Editing a minibinder against a DUF4097 domain protein

The surface the binder covered was a row of β-strands and their adjoining loops, rich in valine, threonine, serine and asparagine, with charged residues toward one end. It belonged to a DUF4097 domain-containing protein from Promicromonosporaceae. All structures and outcomes here were computed, and none was checked by experiment.

Target sequence: MSTDSWTVTGPQTLELDGVTSVDAHVVDGRLDIVAHDDPAVRVEVHSVEGRSLEVRLVDGRLVIEHESGLSGWGSFVKRFVDFGGKARADIHVAVPAGTTVRLGTVRGEGLLAGTTAGASVSTVTGSLLVSRTAGELRINTVSGEVAVRGHAGDVTSNTVSADVVVSGSADVVTSTSVSGGVTFDLATQPRQVRINTVSGDALLRVPDDRAVEASVQSASGRVTVGGLQVTGGGAARVSGAGRAGTRGVTQLRVTGVSGDVTVIGSVPDDAPDPAAAAEDVTAPLGEV

Starting binder, 64 residues: DRLDLLREILDNFAENFLRSSEGFPFAQDLRYHFEGDTLVIVVIVYDGDHPVRYYVYLDRDEFR

The binder met this surface with a helix, the loop after it, two strands and its tail. Each round edited the incumbent, the best design so far.

Round 1 made F26A in the loop after the helix and E62A in the tail. The predicted outcome was no real change in affinity. F26 had rested on target H25, G104, T105 and V106, and alanine lost those contacts, though binder F24 picked up T105, perhaps compensating. The backbone hydrogen bond at binder position 62 moved from target S258 to S199. Neither edit was kept.

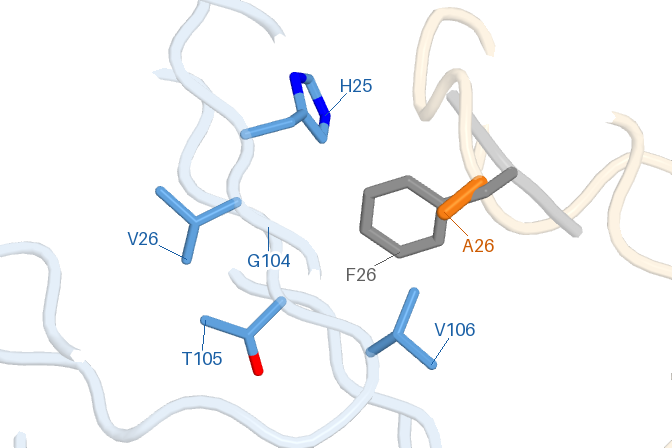
F26A near target H25, G104, T105 and V106, with the old side chain gray, the new one orange and target residues blue. The close-ups each come from a single predicted structure, whose polar contacts are dashed; a bond that most other predictions lack is treated as absent in the text.

Under round 2's P25K (loop), I41M (second strand) and F63H (tail), modelled binding was essentially unaffected. Lysine traded proline's packing on target H25 for a salt bridge with E65, and methionine reached target V160 as well as V178. Histidine, however, lost F63's hold on target V198 and S258. Gains and losses may have cancelled, and the incumbent stayed.

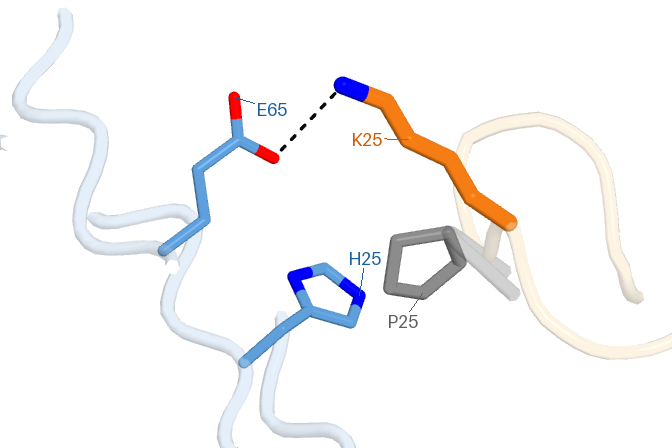
P25K with target H25 and E65.

Round 3, G48N in a loop and V56Y in the third strand, gave roughly equal predicted affinity. Asparagine only brushed the target. Tyrosine kept valine's contact with target V160, added V142, S143 and S161, and hydrogen-bonded to S143. The extra contacts brought no evident benefit, and both edits were dropped.

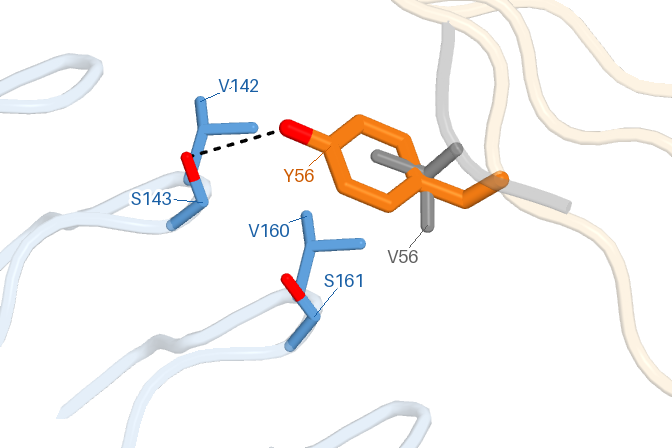
V56Y with target V142, S143, V160 and S161.

In round 4, the model said S20D (helix), D49L (loop) and R64L (tail) left the interface about as strong as before. The pose shifted, and aspartate lost S20's backbone hydrogen bonds to target R138 and N140. The other two positions scarcely met the target before or after. The incumbent stood.

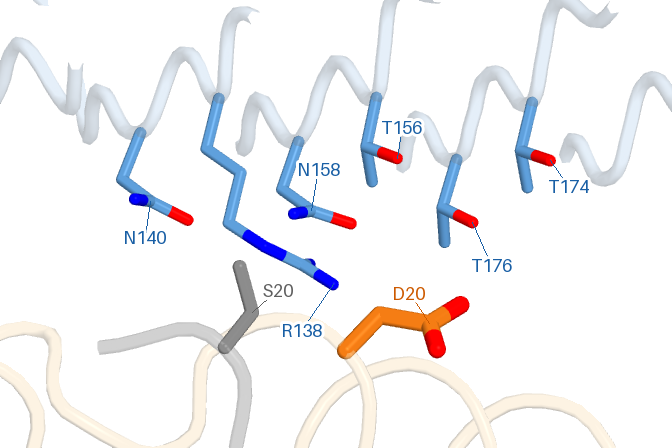
S20D near target R138, N140, T156 and N158.

Round 5 combined F17W (helix), Y54F (third strand) and E62A, and the predicted outcome was a gain of affinity. F17 had packed on target N158, whereas the larger tryptophan spread over N140, T141 and V142. F54 stayed on target V124, and A62 lost the backbone bond to S258. The indole's broader coverage was a plausible cause, though not an isolated one. All three edits entered the incumbent.

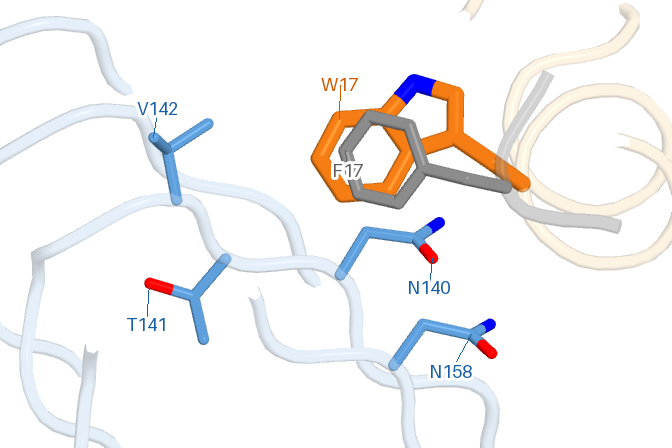
F17W with target N140, T141, V142 and N158.

With round 6's helix edits, L6H and L10F, predicted binding was strongly disfavoured. L6 had packed on target V198 and V257, and L10 had grazed V178 and V198. The variant could not be placed with confidence. A polar histidine against valines, or a bulky ring beside them, may have spoiled the fit. Both were discarded.

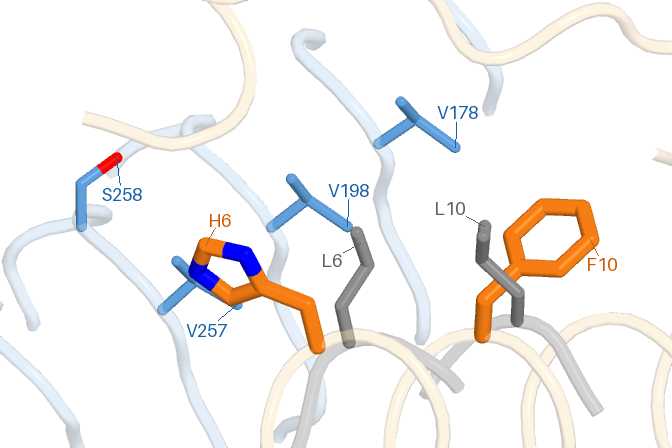
L6H and L10F, laid onto the earlier pose, near target V178, V198, V257 and S258.

Round 7 put R2K, L5N and N12W into the helix, giving a predicted affinity loss. Lysine gave up R2's packing on target A219 and V257. Asparagine merely skimmed target Q217, S218 and A219, where leucine had packed, and tryptophan made only glancing new contacts. The start of the helix had probably loosened, and the incumbent remained.

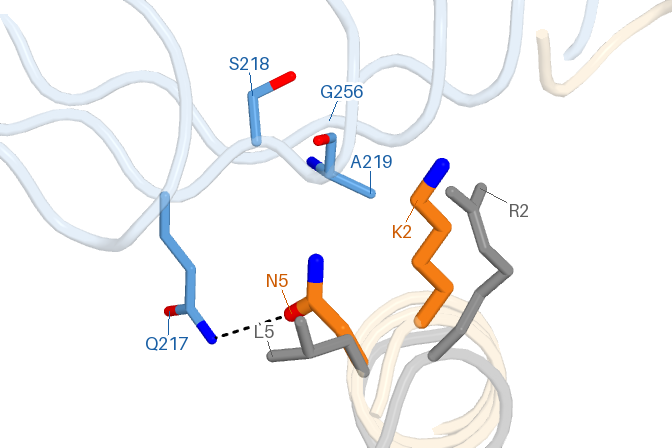
L5N and R2K near target Q217, S218, A219 and G256, with the old binder laid onto the new pose.

In round 8, the model said L6I and F13D (helix) with F24L (loop) greatly weakened the interface. No reliable pose emerged. F13 had covered target N158, T159, V160, T176 and V178, and burying a charge there would likely be costly. Still, L6's contacts with the target valines and F24's with H25 and G104 were also at stake. Nothing was kept.

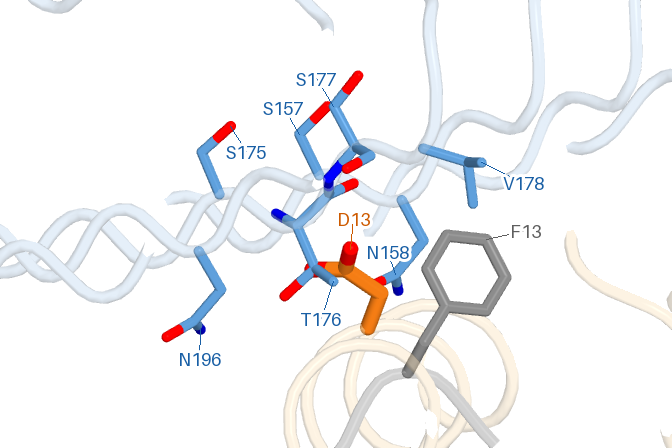
F13D, laid onto the earlier pose, near target N158, T176, V178 and N196.

For round 9, F13Y (helix) and R64T (tail), the predicted outcome was a loss of affinity. Tyrosine hydrogen-bonded to the backbone of target T141 but lost V178, while binder position 64 stayed peripheral. Accommodating the hydroxyl may have drawn the ring off its hydrophobic seat. The pair was set aside.

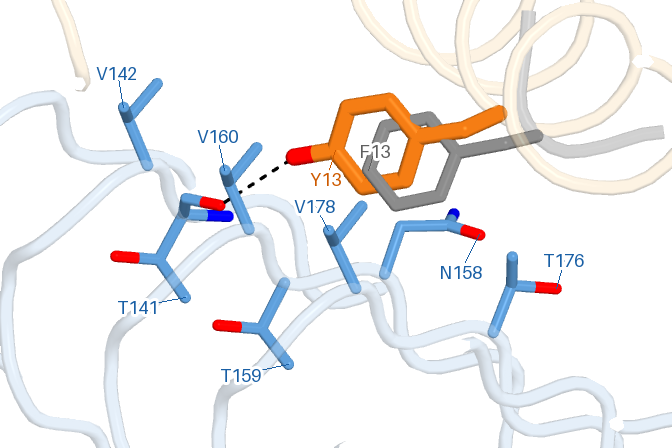
F13Y with target T141, N158, T159, V160, T176 and V178.

Under round 10's N16Y (helix), V52E (third strand) and F63S (tail), the modelled interaction was disfavoured. Tyrosine gained packing on target T156, and glutamate formed a salt bridge with R107, but serine abandoned F63's contacts with V198 and V257. The additions apparently failed to repay that lost hydrophobic cover, and the incumbent held.

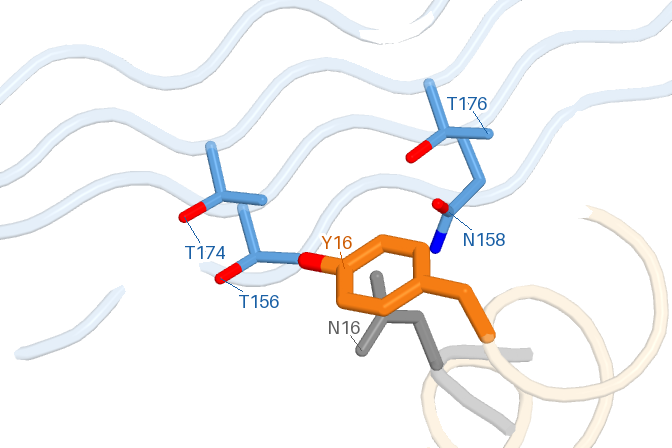
N16Y near target T156, N158, T174 and T176.

Round 11, F13I (helix) with R53E (third strand), lowered predicted affinity. Binder position 53 made no lasting contact in either form. Isoleucine kept target T176 and reached T197 and V198, but lost N158, T159, V160 and V178, suggesting that a short branched chain could not replace the flat ring. Neither edit was carried forward.

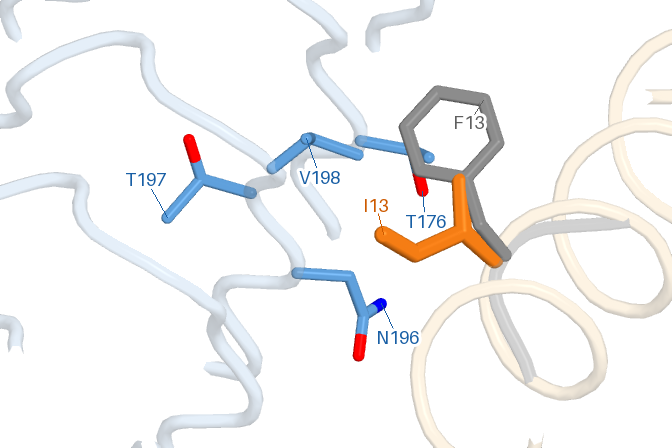
F13I with target T176, N196, T197 and V198, the old binder laid onto the new pose.

In round 12, the model said the loop edits F24S, P25S and F26W greatly strengthened the interface. F24 had packed on target H25 and G104, and P25 and F26 on H25 alone. Now W26 covered target H25, G104, T105, V106 and S122, while S24 made only light contacts. S25 hydrogen-bonded to target D23, partly through its backbone, which as proline had no amide hydrogen to offer. The small serines may have let the indole settle, but the credit could not be divided. This became the incumbent.

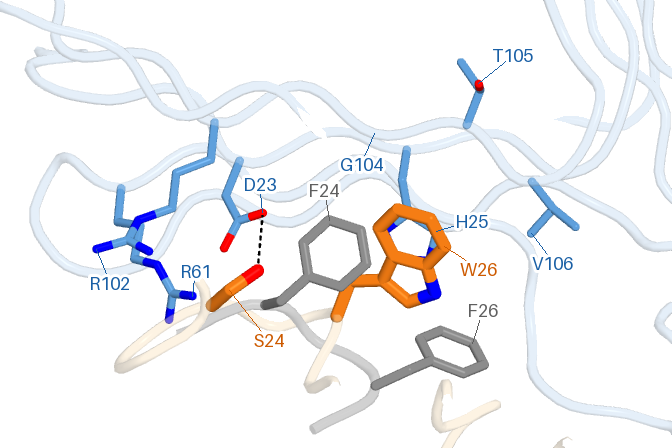
F26W and F24S with target D23, H25, R102, G104, T105 and V106.

Round 13 made D47P (second strand) and F63W (tail), and the predicted outcome was a large loss of affinity. Proline removed D47's salt bridge with target R51 and its packing on F83, and may have distorted the strand. Tryptophan only grazed target V198 and S199, where F63 had packed on V198 and V257. Binder F13 and W17 lost contacts too. The incumbent was retained.

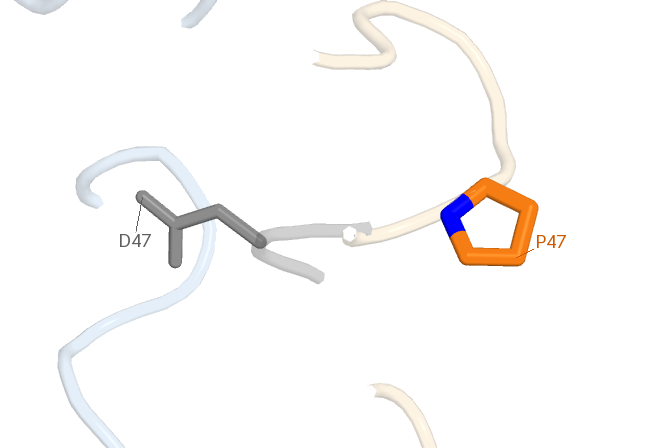
D47P, with the old binder laid onto the new pose and no target residue close enough to draw.

With round 14's S21H (helix) and F63W, predicted binding was favoured. S21 had only brushed target R102, whereas histidine hydrogen-bonded to S122 and packed on N140. W63 again touched the target lightly, so histidine seemed the likelier contributor, and D47P the likelier cause of round 13's loss. Both edits were kept.

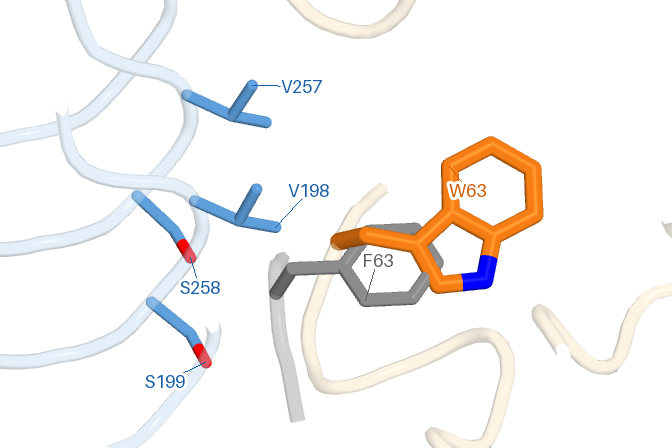
F63W near target V198, S199, V257 and S258.

That design was the best overall, carrying F17W, S21H, F24S, P25S, F26W, Y54F, E62A and F63W. Its interface was modelled with confidence and was predicted to be far better than the starting one.

Final binder: DRLDLLREILDNFAENWLRSHEGSSWAQDLRYHFEGDTLVIVVIVYDGDHPVRFYVYLDRDAWR

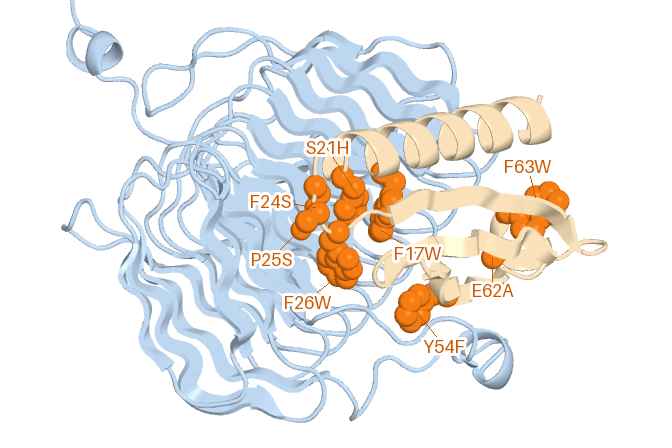
The final complex, with the target pale blue, the binder pale orange and the changed side chains as orange spheres.

The predictions favoured a helix with a hydrophobic face: binder L5, L6 and I9 over the target region around V198, A219 and V257, and phenylalanine at 13 over V160, T176 and V178. They favoured tryptophan at binder position 17 over target N140 to V142, and at 26 over H25 and G104 to V106. Useful polar partners appeared to be binder H21 for target S122, small serines at 24 and 25 for D23, and D47 for R51. Hydrophobic strand residues at binder positions 41, 43, 54 and 56 covered further target valines.

The changes to avoid, though all were tested in combinations, were polar residues at binder positions 5 and 6, aspartate, tyrosine or isoleucine at 13, and proline at 47. Variants that added a salt bridge while surrendering hydrophobic packing brought no predicted gain.